# Side-chain replacements in a minibinder against a Bacillales RNA polymerase sigma subunit

The target was RNA polymerase subunit sigma from Bacillales.

Target sequence: MAGRPFTRGGFIIGVPKLSEPKQVRLLLSDIHALQARANSGDYTAVDVLVDLGAAIKQANLTRRQREALHYVYVRDMTQSAAAAEMGSRQQRVADYVAGAEQKIADVYYYWAGHKEGYDV

Starting binder sequence: MDIISLIYKYIKKYIRRFKSNDFSSEIVSILTNIVFTFIGNPEDEEKKADNYLKRIFKVLKKRSKSNPEAKELLKIFEKLFQ

Structure prediction before any mutation:
Amino acid sequence: MAGRPFTRGGFIIGVPKLSEPKQVRLLLSDIHALQARANSGDYTAVDVLVDLGAAIKQANLTRRQREALHYVYVRDMTQSAAAAEMGSRQQRVADYVAGAEQKIADVYYYWAGHKEGYDV
Amino acid sequence: MDIISLIYKYIKKYIRRFKSNDFSSEIVSILTNIVFTFIGNPEDEEKKADNYLKRIFKVLKKRSKSNPEAKELLKIFEKLFQ
């Protein structure tokens, strides 16, 4: 999916299946590299980022889940450092991140069964 | 439906068919900023969404003078968002 074929959420030719939360985690870990590729004209990266944005929107994350993803993946902080920023404990941040990744993976799972991520 | 979701839907639908090396780069930059807004802790999602849409229109209007695909996409987006 990142640098991968066009197939949306769940059909994978040589790439991880994003309906699994571990694969969502790996995608989020690459988000800055994906942005750099997209900005240099790599349309595969554009497709991946657009789908991720739509999946995050459709996942209906809580504010705390969004904050946890921000600190961990956008700011590249450890979960302990993110916890300090959020006024939480590290295990709470781990739970927010895991819950967010599952919700996003559920969106990709839904799309794979209904092919919604390629809708016009 | 909120405006960000509509932006994702229609930009994705049309930009690939109107592929151009100049204006597509500017649009992609706007889209990546939108993605980071949704992951981040945005101060005002609705205001930012409107501003992103205005920036997309500005790019399309600028490019429509010399790019027929940008001109066609501008007409489509004006109908969808106005």

All structures and effects reported here came from comparing computer predictions of the complex, and none was measured.

Trial 1. The starting design, serving as the first lead, received K13->R + I39->A. Binder K13 in helix 1 had no consistent contact with the target, while I39 in helix 2 rested against target I56, L69, H70 and V74. The variant was expected to be a weaker binder and was set aside. It could not be placed reliably on the target. Alanine probably left a largely hydrophobic patch unfilled, although the arginine may also have contributed.

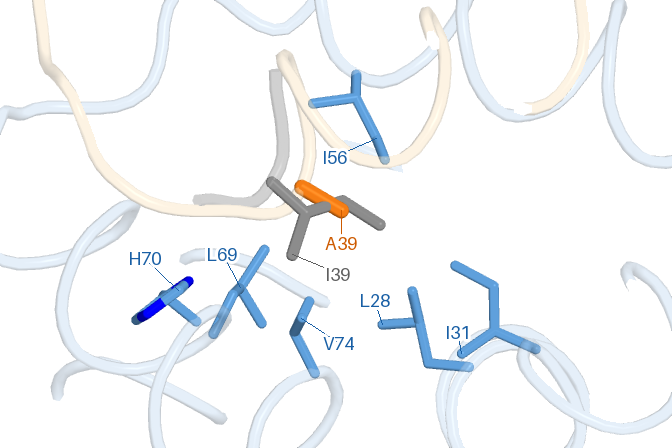
I39->A near target I56, L69, H70 and V74, with the old side chain in gray, the new one in orange and target residues in blue. In every panel, a dashed line is a polar contact in that particular model; the description keeps to bonds found in a majority of the models.

Trial 2. L31->E + E45->P changed a helix 2 leucine that touched target V50 and a helix 3 glutamate that formed a salt bridge with target R66. The prediction was for a much weaker binder, so the current lead stayed. No dependable binding arrangement emerged. Glutamate would bring a charge against nonpolar V50, and proline could disrupt helix 3 because it lacks a backbone NH for hydrogen bonding.

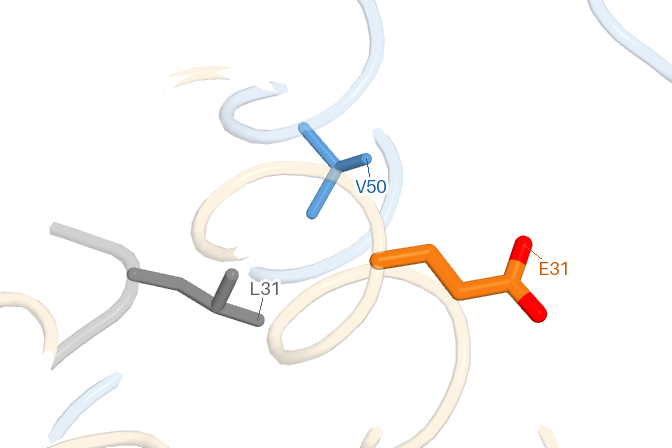
L31->E beside target V50, with the variant superimposed on the earlier design's pose.

Trial 3. S5->D + Y8->F altered helix 1, where S5 only grazed target K57 and Y8 lay over target V50 and G53. This variant was expected to be a stronger binder and became the current lead. D5 formed a salt bridge with K57, and F8 added target A54 to the tyrosine's contacts. Binder I4, K12 and I15 also gained contacts with target K57, D47 and Y43, respectively. Charge pairing and removal of a hydroxyl from a nonpolar surface were both plausible benefits, but their shares were not separated.

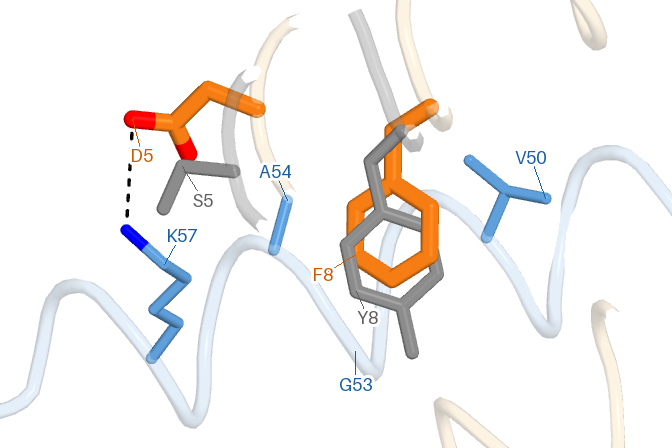
S5->D + Y8->F with target V50, G53, A54 and K57.

Trial 4. L31->Y + F36->I was tested in helix 2. In the current lead, L31 made only marginal contact with target V46 and V50, whereas F36 leaned on target I31, H32, Q35 and V74. A much weaker binder was expected, and the pair was dropped. Y31 met V50, and I36 kept the old contacts except H32. Binder T32 gained a hydrogen bond to target N39, but helix 1 lost the contacts of I4, F8 and K12 with target K57, V50 and D47, respectively. The bulky tyrosine may have displaced that helix, though neither replacement was tested alone.

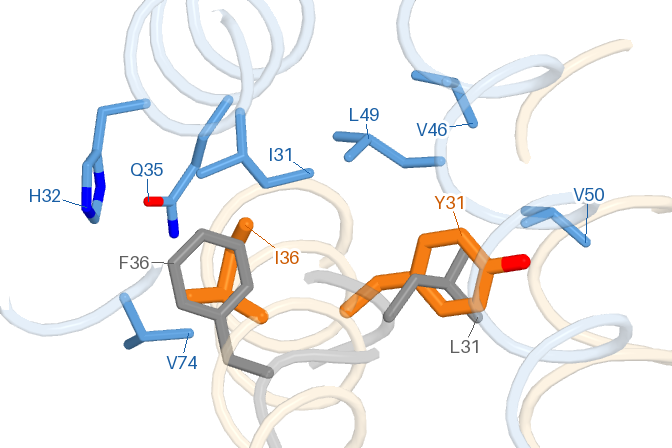
L31->Y + F36->I with target I31, H32, Q35, V46, V50 and V74.

Trial 5. T37->W + G40->Q enlarged two residues near the end of helix 2. The backbone of T37 had hydrogen-bonded to target R66, and G40 had brushed target R66 and H70. Predicted to be a weaker binder, the variant was not retained. Q40 reached H70, but W37 held no lasting target contact. Binder I39 gained contact with H70, while target V46 exchanged binder V28 for I15. The extra bulk may have shifted helix 2, costing more than the new contacts supplied.

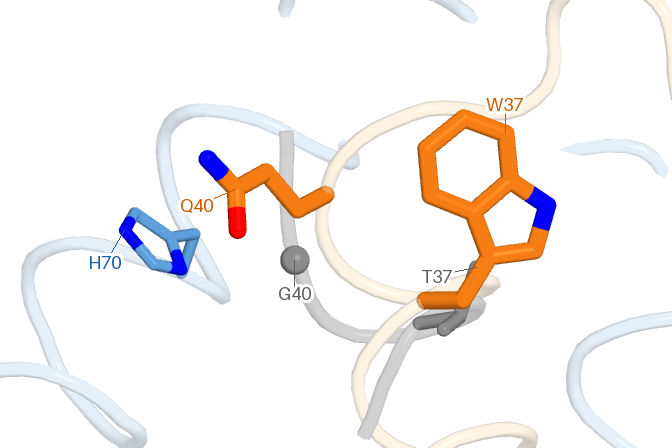
T37->W + G40->Q with target H70.

Trial 6. F8->A + E45->D shortened the binder residue covering target V50, G53 and A54 and the one paired with target R66. The result was expected to be a far weaker binder than the current lead and was discarded. Its position on the target was too uncertain to assign contacts. Aspartate preserved the negative charge, so loss of the phenyl ring seemed the likelier cause.

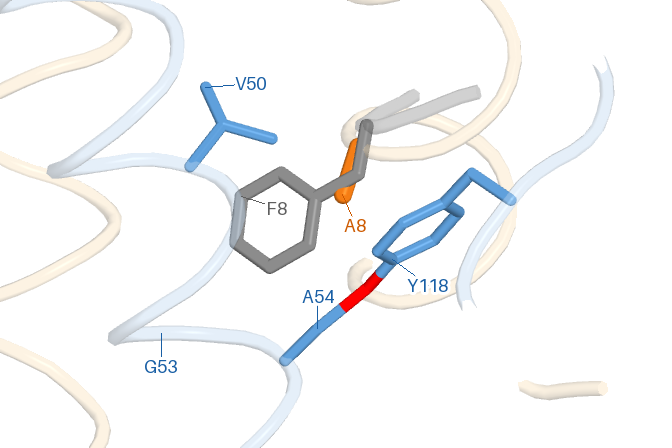
F8->A with target V50, G53, A54 and Y118.

Trial 7. I4->H + N41->Q involved a helix 1 isoleucine lying against target K57 and a loop asparagine touching target H70. The current lead was kept, as the variant was expected to be a much weaker binder. H4 still met K57, Q41 only skimmed target E67 and H70, and binder I15 gained target V46. These modest changes did not explain so large an effect.

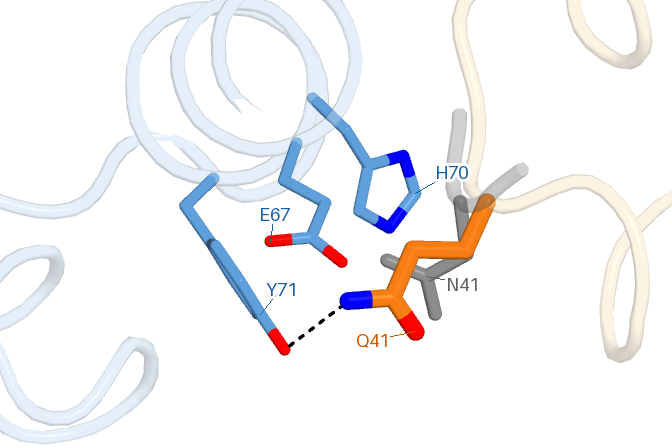
N41->Q with target E67, H70 and Y71.

Trial 8. V28->Q + V35->W replaced two valines on helix 2. V28 had contacted target A38 and V46, and V35 had contacted target L49 and G53. The pair gave a far weaker predicted binder and went no further. No trustworthy model of the complex was obtained. Both valines probably suited close nonpolar contacts, where a polar amide or a large indole would be difficult to accommodate.

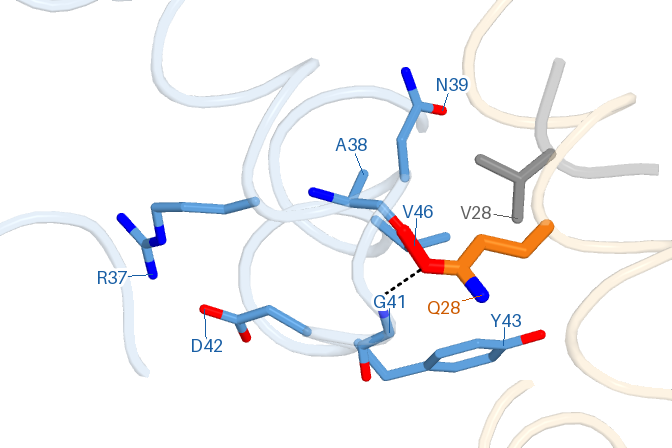
V28->Q with surrounding target residues, including A38, N39, Y43 and V46.

Trial 9. V35->Y + E45->A changed the binder valine facing target L49 and G53, together with the glutamate bridging to target R66. This design was expected to be a much weaker binder, leaving the current lead in place. Again the binding arrangement was unresolved. Like tryptophan, tyrosine may have been too large for position 35, although loss of the salt bridge could not be excluded from this pair alone.

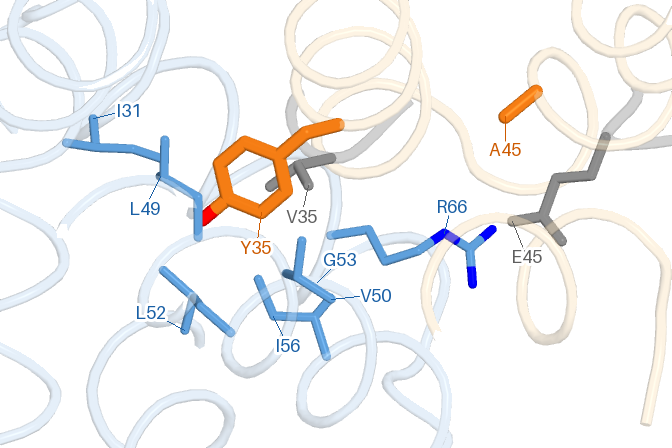
V35->Y + E45->A with target L49, V50, G53, I56 and R66.

Trial 10. F8->I was a single replacement of the helix 1 ring spanning target V50, G53 and A54. It was expected to make a weaker binder, and phenylalanine was retained. I8 kept only a glancing contact with V50. Binder K12 lost its contact with target D47, while F38 gained one with G53. Hydrophobicity alone appeared insufficient: a flat ring probably covered the shallow surface at G53 and A54 better than a shorter, branched side chain.

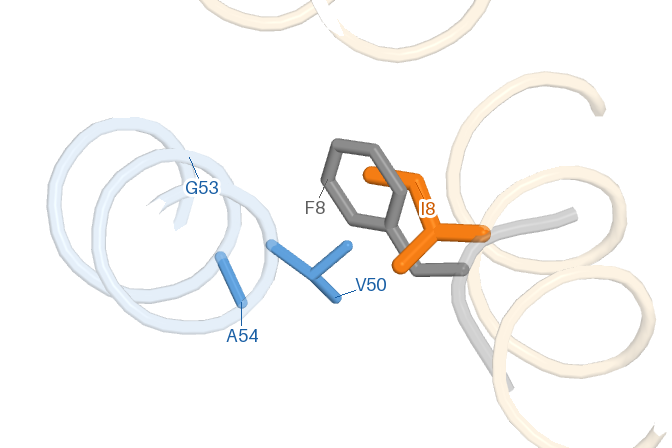
F8->I with target V50, G53 and A54.

Trial 11. F38->W + I39->V changed neighbors on helix 2. F38 had rested on target K57, and I39 on target I31, I56, L69 and V74. The expectation was a weaker binder, so neither replacement was kept. W38 retained K57 and made a backbone hydrogen bond to target R66, but V39 no longer reached I31 or I56. Together with the first trial, this suggested that position 39 needed isoleucine's reach, though both shortenings came with another replacement.

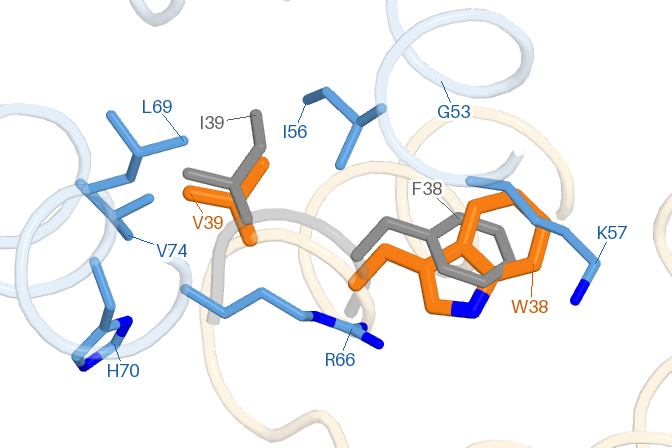
F38->W + I39->V with target I56, K57, R66, L69 and V74.

Trial 12. F36->M + F38->V exchanged two helix 2 rings, the first touching target I31, H32, Q35 and V74 and the second touching target K57. Expected to be a stronger binder, the variant took over as the current lead. M36 kept I31 and Q35, while V38 contacted target G53 and I56 as well as K57. Binder T32 and N33 gained hydrogen bonds to target N39 and Q35, respectively, and binder I39 reached target L52. The less bulky pair may have let helix 2 settle more snugly, but neither could be credited individually.

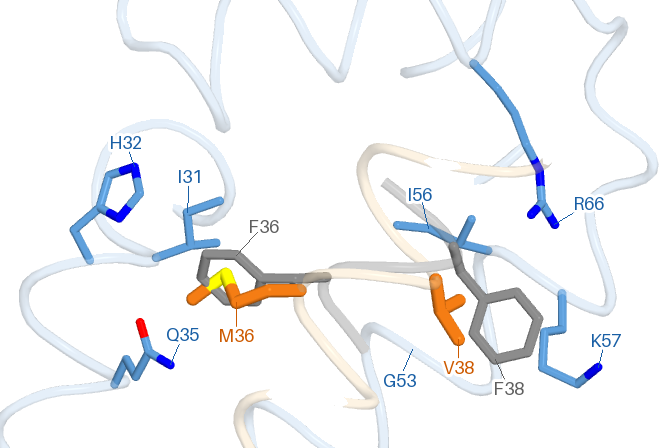
F36->M + F38->V with target I31, H32, Q35, G53, I56 and K57.

Trial 13. K12->R + L31->K altered two binder residues that both touched target V50. K12 also lay against target D47 and formed a salt bridge with target D51. A far weaker binder was predicted, and the current lead stood. The variant had no reliable placement on the target. Since arginine preserved the charge at position 12, the more likely problem was lysine against nonpolar V50, echoing the earlier glutamate at position 31.

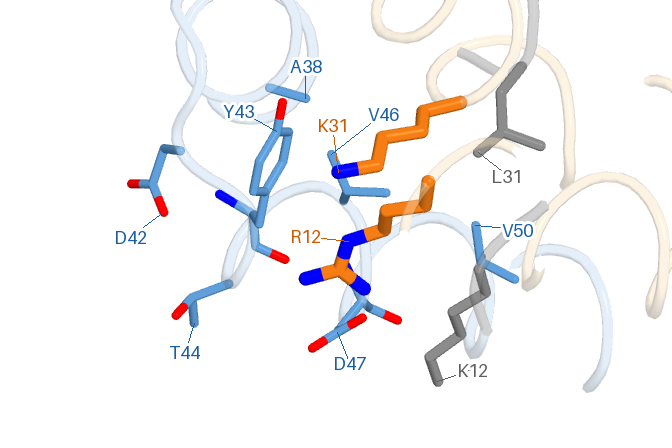
K12->R + L31->K near target Y43, V46, D47 and V50, with the variant superimposed on the earlier design's pose.

Trial 14. E45->A was tested alone, at a helix 3 glutamate that by then formed salt bridges with target K57 and R66. The variant was expected to be a stronger binder and was adopted as the current lead. A45 had no persistent target contact, but binder E43 took up a salt bridge with R66. Binder M36 gained target H32, and G40 lost a backbone hydrogen bond to target H70. E43 may have compensated for the missing charge while alanine favored the helix. The result also pointed to V35->Y as the main liability in trial 9, although that test used an earlier lead.

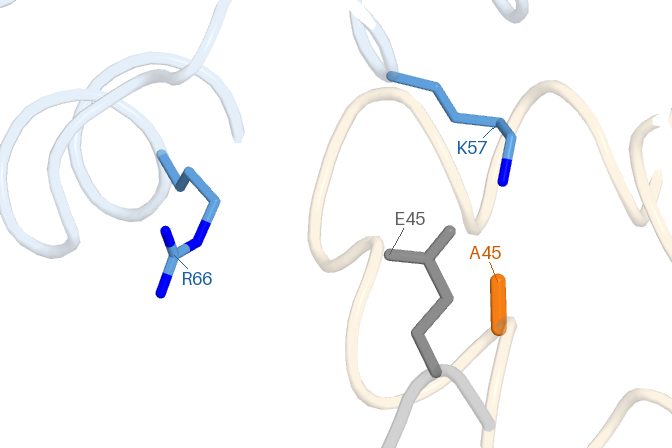
E45->A with target K57 and R66.

Trial 15. K12->Y + I15->M modified helix 1, where K12 touched target D47 and bridged to target D51, and I15 lay against target Y43. This combination was expected to yield a weaker binder and was not carried forward. Y12 contacted target T7 and D47, and M15 still met Y43. The salt bridge was gone, suggesting that a neutral ring suited this acidic patch less well than lysine.

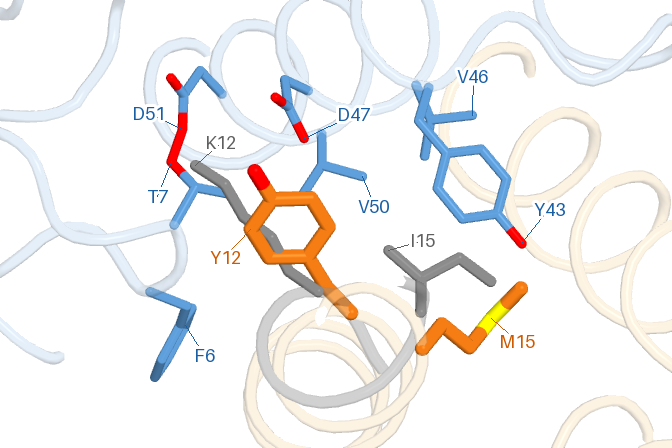
K12->Y + I15->M with target T7, Y43, D47 and D51.

Trial 16. G40->N + P42->Q flanked the loop between helices 2 and 3. G40 had lightly touched target R66, H70 and V74, and P42 had rested against R66. The current lead remained, because the variant was predicted to be a weaker binder. N40 hydrogen-bonded to H70, Q42 contacted target K57 and R66, and binder M36 reached V74. However, binder T32 and N33 lost their contacts with target Q35, and M36 lost target H32. Glycine and proline may have shaped a turn that kept helix 2 seated.

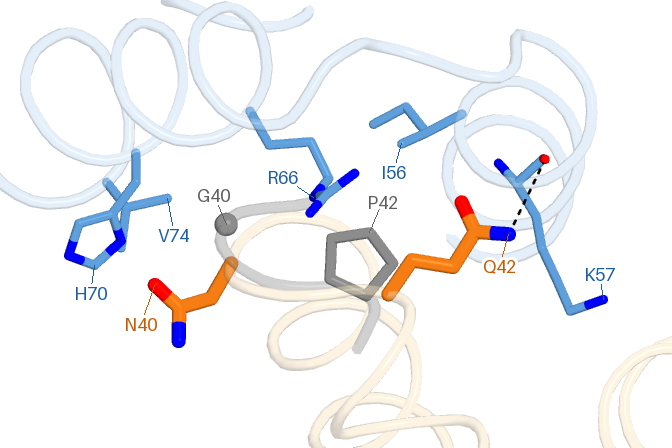
G40->N + P42->Q with target K57, R66, H70 and V74.

Trial 17. F23->L + S25->K changed the start of helix 2. F23 had no regular target contact, and S25 only grazed target N39. A stronger binder was expected, and the variant became the current lead. L23 likewise stayed clear of the target, K25 remained marginal at N39, and binder N33 lost its hydrogen bond to target Q35. The contacts did not account for the gain.

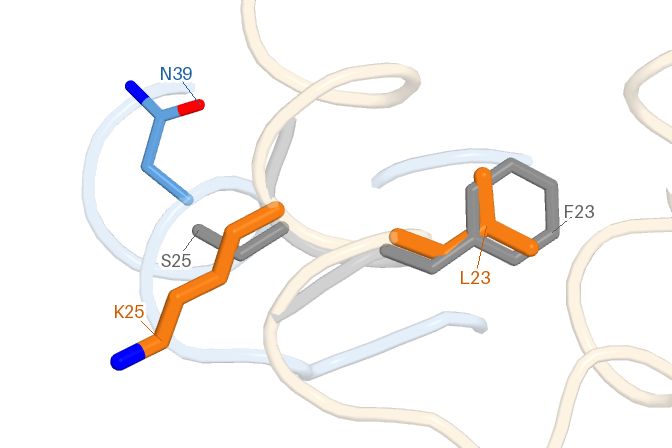
F23->L + S25->K with target N39.

The best design overall carried S5->D + Y8->F + F23->L + S25->K + F36->M + F38->V + E45->A. Its interface was modelled with confidence, and it was expected to be a much stronger binder than the starting design.

Final binder sequence: MDIIDLIFKYIKKYIRRFKSNDLSKEIVSILTNIVMTVIGNPEDAEKKADNYLKRIFKVLKKRSKSNPEAKELLKIFEKLFQ

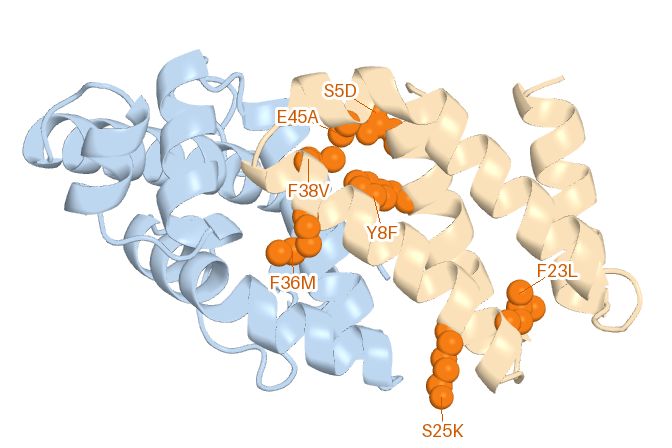
The final complex, with the target in pale blue, the binder in pale orange and side chains that differ from the start as orange spheres.

The predictions favored a closely fitting nonpolar center. On helix 1, binder position 8 was best served by phenylalanine over target V50, G53 and A54. Helix 2 supplied compact aliphatic side chains: V28 against target A38 and V46, L31 against target V50, and V35 against target L49. Toward its end, the favored combination was flexible M36 at target I31, H32 and Q35, small V38 at target G53, I56 and K57, and I39 reaching target I31, L52, I56 and V74.

Around that center, the favored design matched the target's charges. Binder K12 and R16 paired with target D51 and D47, binder D2 and D5 with target K57, and binder E43 with target R66, while position 45 did better as alanine than as glutamate. Binder I15 and S24 met target Y43, and binder T32 hydrogen-bonded to target N39.

The predictions argued against trading the ring at binder position 8 for a smaller aliphatic side chain. From paired replacements, and so with less certainty, they also disfavored charge or a large ring at 31, a polar residue at 28, aromatic bulk at 35, a shorter side chain at 39, loss of the positive charge at 12, and changes to the turn at 40 to 42.